The target is the HTH-type transcriptional regulator BetI from Alphaproteobacteria.

Target sequence: MPKIGMEAVRKSALIHATIAEIGEAGTLDVTVSRIAKRAGMSSALAHHYFGSKEQMFLETMRFVLRQYGAAVRTNLAQAKTPQERIRAITDSSFDSSQFEREVIAAWLNFYVRALRSSETRRLLQIYARRLQSNLLHDLRKLLDDDCAEAAAQGLAALIDGFYIRAALQDSVPERERIKSMVGDYLNFWLERAHDGH

Starting nanobody, numbered sequentially along the chain: EVQLVESGGGLVQPGGSLRLSCAASGFYLSFVDMSWVRQAPGKGLEWIGRIDTAGSTKYNPSLKSLVTISRDNSKNTLYLQMNSLRAEDTATYYCATGLSESVLSRDAGYWGQGTTVTVSS

The predicted pose of the binder on its target:
Amino acid sequence: MPKIGMEAVRKSALIHATIAEIGEAGTLDVTVSRIAKRAGMSSALAHHYFGSKEQMFLETMRFVLRQYGAAVRTNLAQAKTPQERIRAITDSSFDSSQFEREVIAAWLNFYVRALRSSETRRLLQIYARRLQSNLLHDLRKLLDDDCAEAAAQGLAALIDGFYIRAALQDSVPERERIKSMVGDYLNFWLERAHDGH
Amino acid sequence: EVQLVESGGGLVQPGGSLRLSCAASGFYLSFVDMSWVRQAPGKGLEWIGRIDTAGSTKYNPSLKSLVTISRDNSKNTLYLQMNSLRAEDTATYYCATGLSESVLSRDAGYWGQGTTVTVSS
Repeated sequence: MPKIGMEAVRKSALIHATIAEIGEAGTLDVTVSRIAKRAGMSSALAHHYFGSKEQMFLETMRFVLRQYGAAVRTNLAQAKTPQERIRAITDSSFDSSQFEREVIAAWLNFYVRALRSSETRRLLQIYARRLQSNLLHDLRKLLDDDCAEAAAQGLAALIDGFYIRAALQDSVPERERIKSMVGDYLNFWLERAHDGH
Repeated sequence: EVQLVESGGGLVQPGGSLRLSCAASGFYLSFVDMSWVRQAPGKGLEWIGRIDTAGSTKYNPSLKSLVTISRDNSKNTLYLQMNSLRAEDTATYYCATGLSESVLSRDAGYWGQGTTVTVSS
């Protein structure tokens, strides 16, 4: 009997195993055999679902990006003002489902892979353009265009920096502390524009 | 490995409410439609409802006003909220992948072990 969701469960298990292998091994050279074993299936079945290691990593990246997008939408649903919407966007990067050791490792892996994979680079570029566009939508309501552009770029870089720092250290600030620090950066721009500097 | 683990069952008074949880491991719930199913002692399986990957729900018409299914993708957990419980709601409650009112079989999908709810004075 064909089972509703059986293929979807197996694909999800492979994606889950890919993230776990990246986080545990800390290496760029995770094999399909190891991923399949962790997911409880043969290498042949794993290749059936994804075709290649490269496609498996791309699908894992698409999943991580989808989860990020869902977090943004959830947080935006509660935001009313331009400031609240900007905070909803930046806070999404530090929600528990996003700011975990394995997911952080996956993001760093994707950035390194983008140096030699045009498909990976394109997905990261789509992410970067969407983040920039989302931030600018509300920043332009609060700042002139040049300041809005600079603030958006600075916010994106700060988020990346916290991910990199988290991967390098045994202890990092709590997620709420990081959200506060990112919020302080935003407030610096808003106060500067108000003061006319 | 793929696992589903239900919890939150127990003894509850008639008219009471109870929230059951289903923790998934080894895969992400956001990829699949999920159902709640129950089986009263000596009875067959009864489909309670389903939540699809978009978060849209469908319910057994006879239970629609009494139950709410939700999912928290960040915790990889499925929930069943039950209200106004009656003795006839005494059953073992399962979460499972997929399933529908017309496709209801233990041979279909991945199933949890179940959690027992007893509604008694």

All structures and binding effects described here are computed predictions, not measurements.

In the binder's CDR1, Tyr28 rests against target Ile15, His16 and Phe63, and its backbone hydrogen-bonds to Ser12. In CDR3, Leu104 has no stable contact, while the Asp107 backbone hydrogen-bonds to target Lys3. Would Tyr28→Phe, Leu104→Thr and Asp107→Ser together be a gain or a loss for binding?

Result: Neither, by prediction, so the starting design remains the baseline. Phe28 keeps the old contacts and adds target Ile19, while neither Thr104 nor Ser107 engages the target. Small gains and losses may cancel.

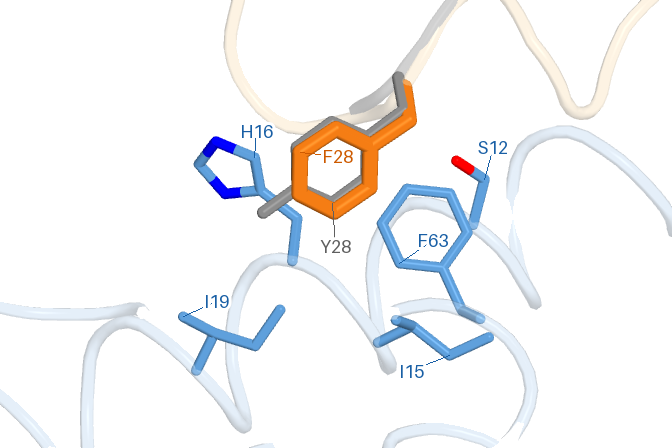
Tyr28→Phe beside target Ser12, Ile15, His16, Ile19 and Phe63, with the old side chain gray, the new one orange and target residues blue. Dashes in these pictures mark polar contacts in a single prediction; a bond that most other predictions lack is treated as absent in the text.

Binder Tyr110, in CDR3, lies against target Met6 and Val9. Is the Tyr110→Gly variant predicted to be the better binder?

Result: Yes, it is predicted to be better and becomes the baseline. Gly110 only grazes Met6, but neighbouring binder Gly109 gains a backbone hydrogen bond to target Lys3. Removing the ring probably lets the loop settle against the target's N-terminal segment.

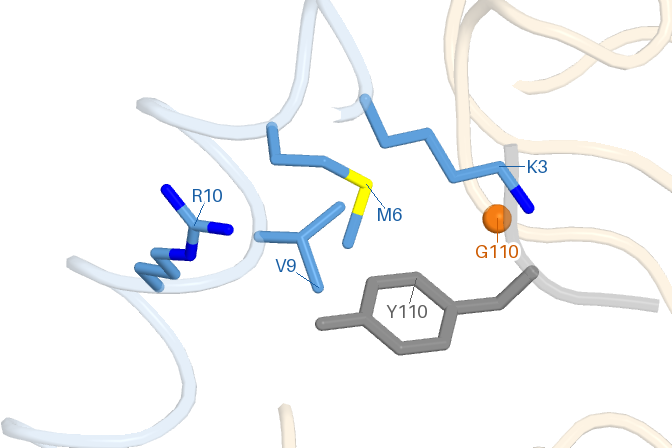
Tyr110→Gly with target Lys3, Met6, Val9 and Arg10.

In this baseline, binder Tyr28 reaches target Ile19 as well as its earlier partners. How does Tyr28→Phe alone alter recognition of the target?

Result: Predicted recognition is essentially unchanged, and Tyr28 stays. Phenylalanine makes the same contacts, suggesting that the hydroxyl contributes little on this largely nonpolar patch.

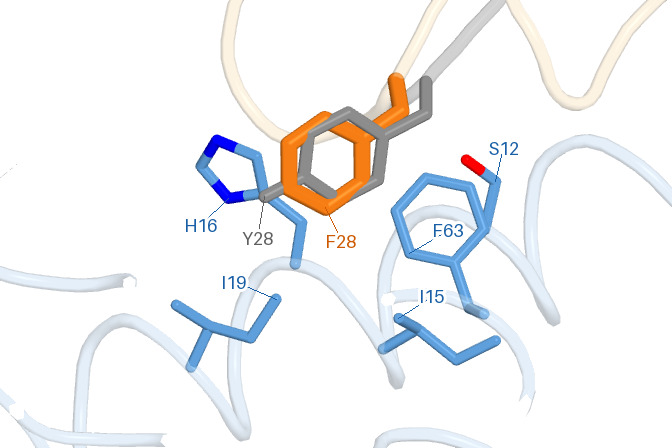
Tyr28→Phe among target Ser12, Ile15, His16, Ile19 and Phe63.

Binder Phe27, in CDR1, covers target Val9, Ser12 and Ala13. In CDR3, Thr97 meets target Val9 and Arg106 brushes Lys3. Before you order Phe27→Thr, Thr97→Trp and Arg106→Glu, should you expect them to hurt binding?

Result: Yes, predicted binding suffers badly, and the baseline stands. The binder cannot be placed reliably, so its new contacts are unknown. Losing a ring at 27 or crowding one in at 97 could be responsible, as could the charge reversal.

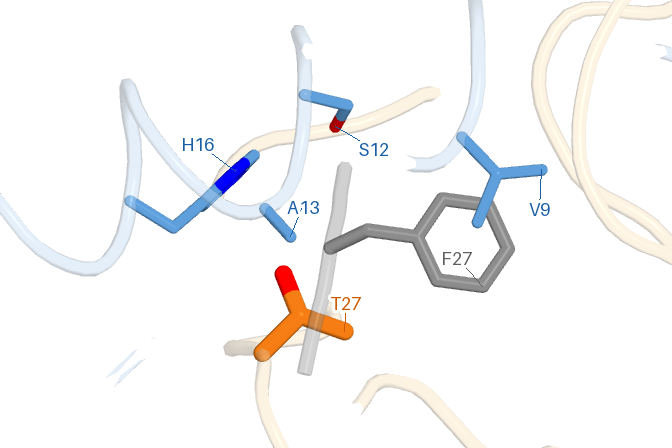
Phe27→Thr with target Val9, Ser12, Ala13 and His16.

Binder Tyr28 occupies the patch around target Ile15 and Phe63, and Ala108 in CDR3 touches target Ile4. After Tyr28→Thr and Ala108→Gln, does binding go down?

Result: Yes, it falls sharply in the prediction, with no dependable pose, and neither replacement is kept. Threonine is probably too short to span the patch, though the larger, polar glutamine may also suit Ile4 poorly.

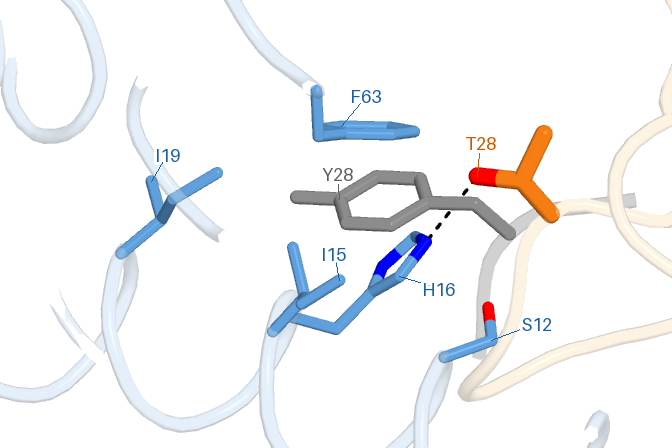
Tyr28→Thr with target Ser12, Ile15, His16, Ile19 and Phe63.

Binder Ser30, in CDR1, hydrogen-bonds to target Gln67. Would Ser30→Tyr be a gain or a loss?

Result: Neither is predicted, so Ser30 stays. The ring leans on target Phe63 and Arg66, but the hydrogen bond disappears and binder Phe31 loses contact with target Lys11. The new packing seems only to repay those losses.

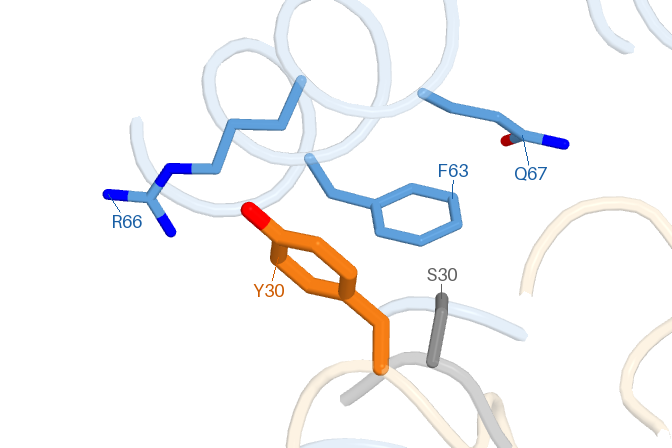
Ser30→Tyr beside target Phe63, Arg66 and Gln67.

In CDR1, Gly26 skims target Ala13 and His16, while Val32 sits against target Ala8 and Val9. Does combining Gly26→Tyr with Val32→Phe make a better binder?

Result: No, the variant is predicted to be far worse and is dropped. No trustworthy arrangement emerges. Valine lies close to the target helix, where a phenyl ring may not fit, but the two replacements are not separated here.

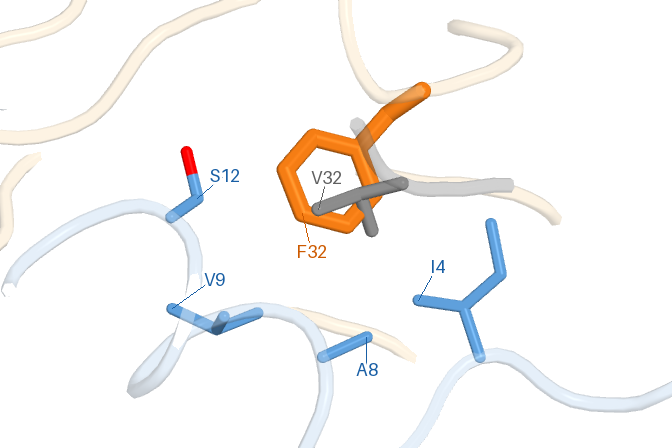
Val32→Phe with target Ile4, Ala8, Val9 and Ser12.

Binder Phe27 lies across target Val9, Ser12 and Ala13, and Gly110 just reaches target Met6. How do Phe27→Asp and Gly110→Leu alter recognition?

Result: Modelled recognition worsens greatly, leaving the pose uncertain and the baseline unchanged. Aspartate would bring a charge onto a mostly nonpolar surface, and leucine would restore bulk where removing it helps.

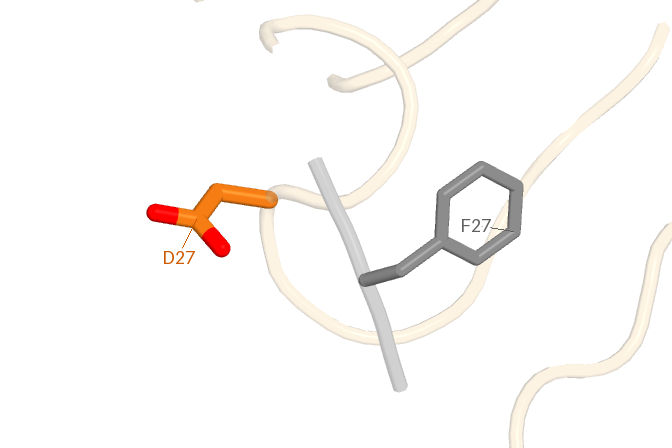
Phe27→Asp, with the old binder overlaid on the new pose.

The backbone of binder Gly109 hydrogen-bonds to target Lys3 and Ile4. Binder Gly110 sits near target Met6, and Tyr28 covers its nonpolar patch. Would Tyr28→Leu, Gly109→Glu and Gly110→Ala hurt binding?

Result: Yes, predicted binding suffers severely, and all three are discarded. With no reliable complex to inspect, the cause is open. The glycines may permit a backbone shape that other residues resist, and leucine may be a poor substitute for a flat ring.

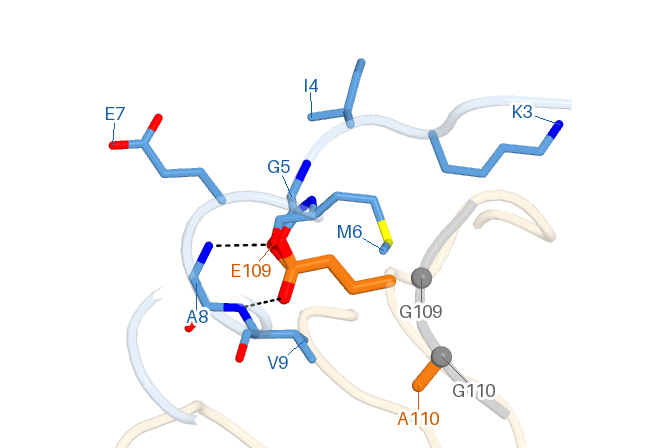
Gly109→Glu and Gly110→Ala along target Lys3 through Val9.

Binder Phe31, in CDR1, contacts target Lys11, Ser12, Ile15 and Phe63. Val32 meets target Ala8 and Val9, and Gly110 grazes Met6. Does binding go down after Phe31→Gln, Val32→Phe and Gly110→Tyr?

Result: Yes, computed binding drops steeply, without a convincing pose, and the baseline holds. This variant undoes the helpful glycine replacement while altering two CDR1 packing residues, so several effects may add up.

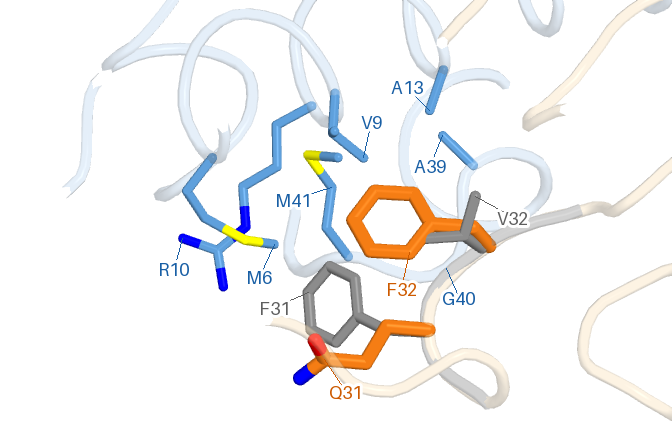
Phe31→Gln and Val32→Phe near target Met6, Val9, Arg10 and Ala13, with the old binder overlaid on the new pose.

Binder Gly26 lightly contacts target Ala13 and His16, Phe31 lies against the surface around target Ser12 and Phe63, and Thr97 touches target Val9. Would Gly26→Tyr, Phe31→Asp and Thr97→Val be a gain or a loss?

Result: A predicted gain, and all three enter the baseline. Asp31 still touches Phe63, hydrogen-bonds to Ser12 and forms a salt bridge with target Arg66. Val97 offers Val9 a fully nonpolar partner, Tyr26 stays peripheral, and binder Gly109 loses its bond to target Lys3. The salt bridge is a plausible contributor, although it is not isolated. That Tyr26 is tolerated here also points toward Val32→Phe as the problem in their earlier pairing.

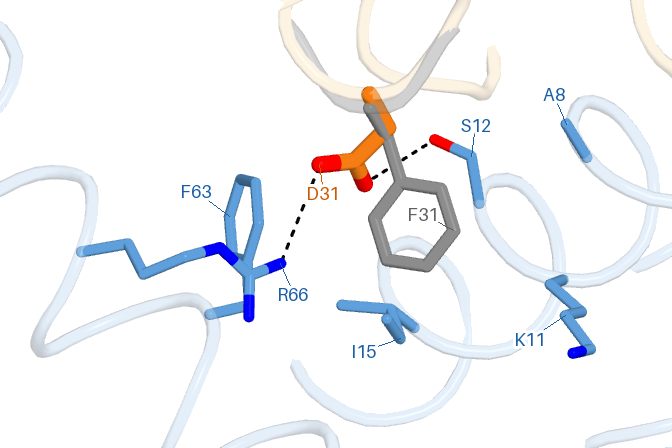
Phe31→Asp with target Lys11, Ser12, Ile15, Phe63 and Arg66.

Binder Phe27 still covers target Val9, Ser12 and Ala13, while Gly98 in CDR3 scarcely reaches target Gly5. Is the variant with Phe27→Leu and Gly98→Asp the better binder?

Result: No, it is predicted to be much worse and is set aside. Its placement is unresolved. Leucine may not reproduce the ring's fit, or aspartate may be costly to bury against the target backbone.

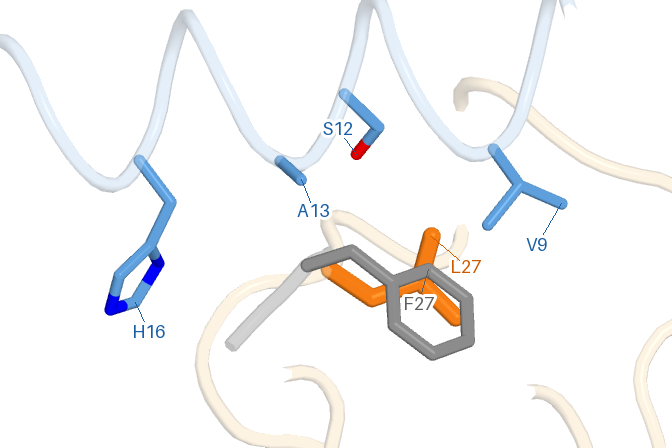
Phe27→Leu with target Val9, Ser12, Ala13 and His16.

Binder Phe27 and Val32 both press on the target helix around Val9, and Gly109 shares a backbone hydrogen bond with target Ile4. How do Phe27→Tyr, Val32→Ile and Gly109→Ser alter recognition?

Result: Predicted recognition deteriorates sharply, with no credible pose, so none is retained. Each replacement adds very little bulk, which suggests that at least one site has almost no room to spare.

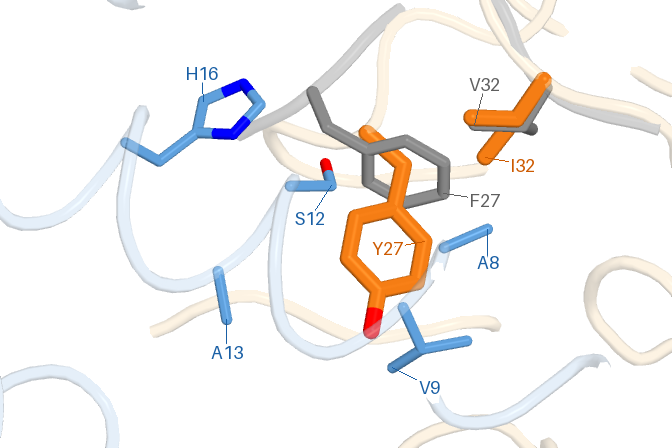
Phe27→Tyr and Val32→Ile near target Ala8, Val9, Ser12, Ala13 and His16, with the old binder overlaid on the new pose.

Binder Asp31 engages target Ser12, Phe63 and Arg66, while Gly109 bonds to the backbone of target Ile4. If you order Asp31→Trp with Gly109→Glu, should you expect binding to suffer?

Result: Yes, the predicted loss is large, and the baseline stays. Trp31 contacts target Lys11, Ser12, Ile15 and Phe63, and Glu109 touches target Met6 and forms a salt bridge with Arg10. Binder Val97 also reaches target Gly5. These additions apparently cannot replace the lost polar links to target Ile4, Ser12 and Arg66, or binder Ser30's lost bond to Gln67.

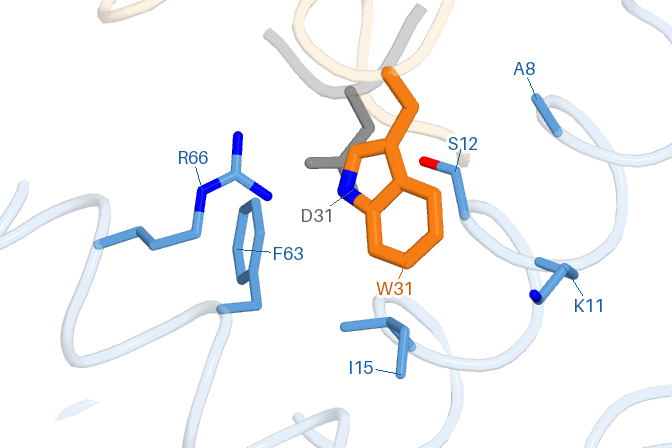
Asp31→Trp with target Lys11, Ser12, Ile15, Phe63 and Arg66.

Binder Ala108 now makes only glancing contact with target Ile4. After Ala108→Ser, does binding go down?

Result: No, it stays about level in the prediction, and Ala108 remains. Serine brushes target Lys3 and Ile4. Binder Val97 gains contact with target Gly5 while Gly109 loses its backbone bond to Ile4, possibly an even trade.

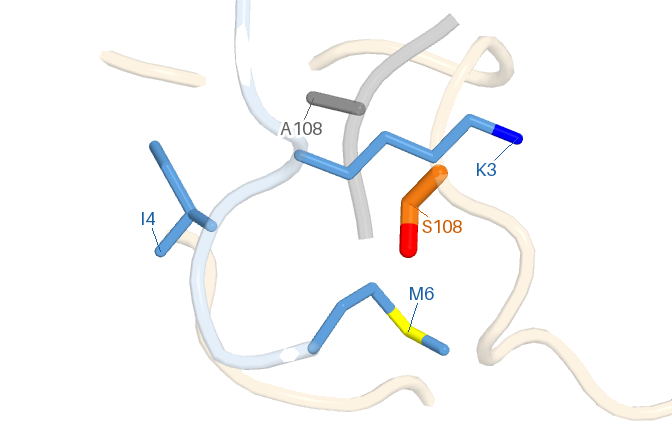
Ala108→Ser beside target Lys3, Ile4 and Met6.

Binder Ser30 hydrogen-bonds to target Gln67, and Gly98 sits just within reach of target Gly5. Would Ser30→Met with Gly98→Ala be a gain or a loss?

Result: A computed gain, making this variant the baseline. Met30 lies along target Phe63, Arg66 and Gln67, and Ala98 nestles against target Gly5 and Met6. Added packing from either or both seems to outweigh the loss of serine's hydrogen bond and of binder Gly109's bond to target Ile4.

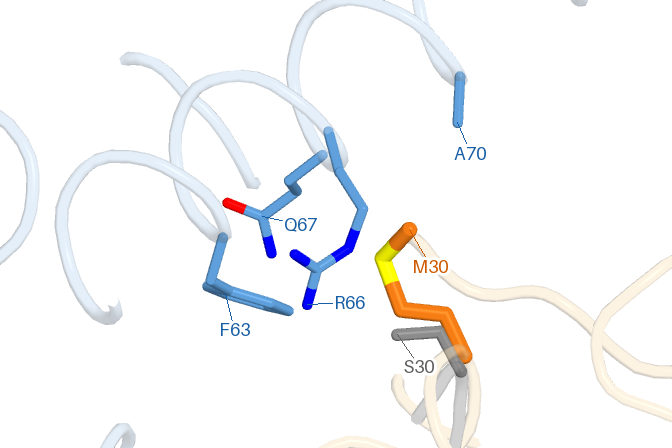
Ser30→Met with target Phe63, Arg66, Gln67 and Ala70.

Binder Phe27 now rests on target Ser12 and Ala13, Asp31 engages target Phe63 and Arg66, and Val32 meets target Ala8 and Val9. Do Phe27→Thr, Asp31→Met and Val32→Phe give a better binder?

Result: No, predicted binding is far worse, and the baseline is kept. The binder finds no well-defined position. Removing a ring, giving up the salt bridge and crowding the helix could each contribute.

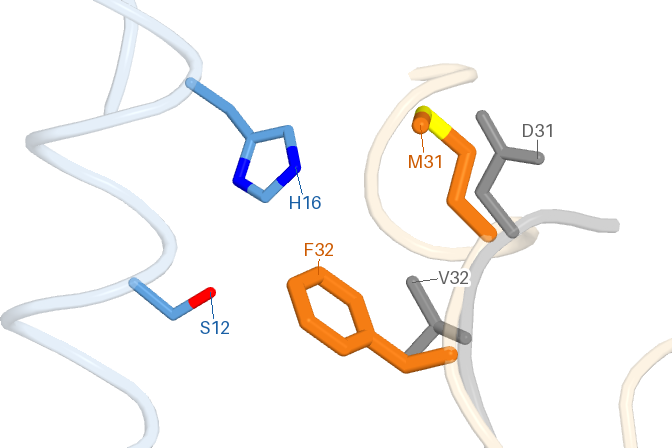
Asp31→Met and Val32→Phe near target Ser12 and His16, with the old binder overlaid on the new pose.

Binder Gly109 and Gly110 both skim target Met6, while Phe27 contacts target Ser12 and Ala13. How do Phe27→Ile, Gly109→Lys and Gly110→Leu alter recognition?

Result: Predicted recognition worsens greatly, and the variant is dropped. Ile27 keeps the same partners and Leu110 leans on Met6, but Lys109 finds no lasting contact, and binder Ala98 loses target Gly5 and Met6. The added bulk may push that part of CDR3 away.

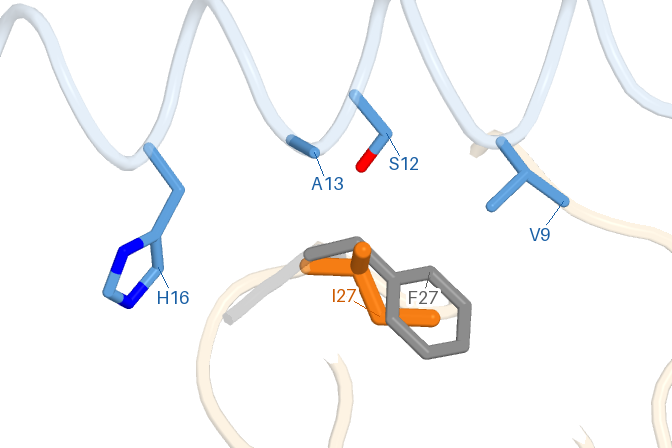
Phe27→Ile with target Val9, Ser12, Ala13 and His16.

The best design overall carries Gly26→Tyr, Ser30→Met, Phe31→Asp, Thr97→Val, Gly98→Ala and Tyr110→Gly. It is predicted to bind far better than the start, with a confidently modelled interface.

Final sequence: EVQLVESGGGLVQPGGSLRLSCAASYFYLMDVDMSWVRQAPGKGLEWIGRIDTAGSTKYNPSLKSLVTISRDNSKNTLYLQMNSLRAEDTATYYCAVALSESVLSRDAGGWGQGTTVTVSS

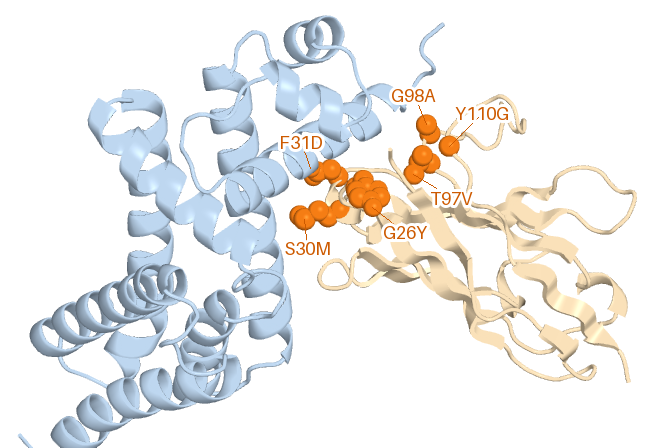
The whole final complex, with the target pale blue, the binder pale orange and side chains that differ from the start as orange spheres.

The predictions favor a binder whose CDR1 spans two target helices. Binder position 28 suits an aromatic ring, tyrosine or phenylalanine, against target Ile15, His16, Ile19 and Phe63, while Phe27 covers target Ser12 and Ala13. Flexible methionine at 30 and acidic aspartate at 31 suit the surface around target Phe63 and Arg66, although each arrives alongside other replacements.

Near the target's N-terminus, the predictions favor small side chains. Binder Val32, Val97 and framework Val2 gather around target Val9, and Ala98 fits against target Gly5 and Met6. Glycine at binder position 110 is the only replacement that improves predicted binding when made alone.

The predictions argue against replacing binder Phe27, enlarging Val32, removing the ring at 28, or adding side chains at 109 and 110. Every such variant fares far worse, though each contains several replacements, so the blame on any one position remains an inference.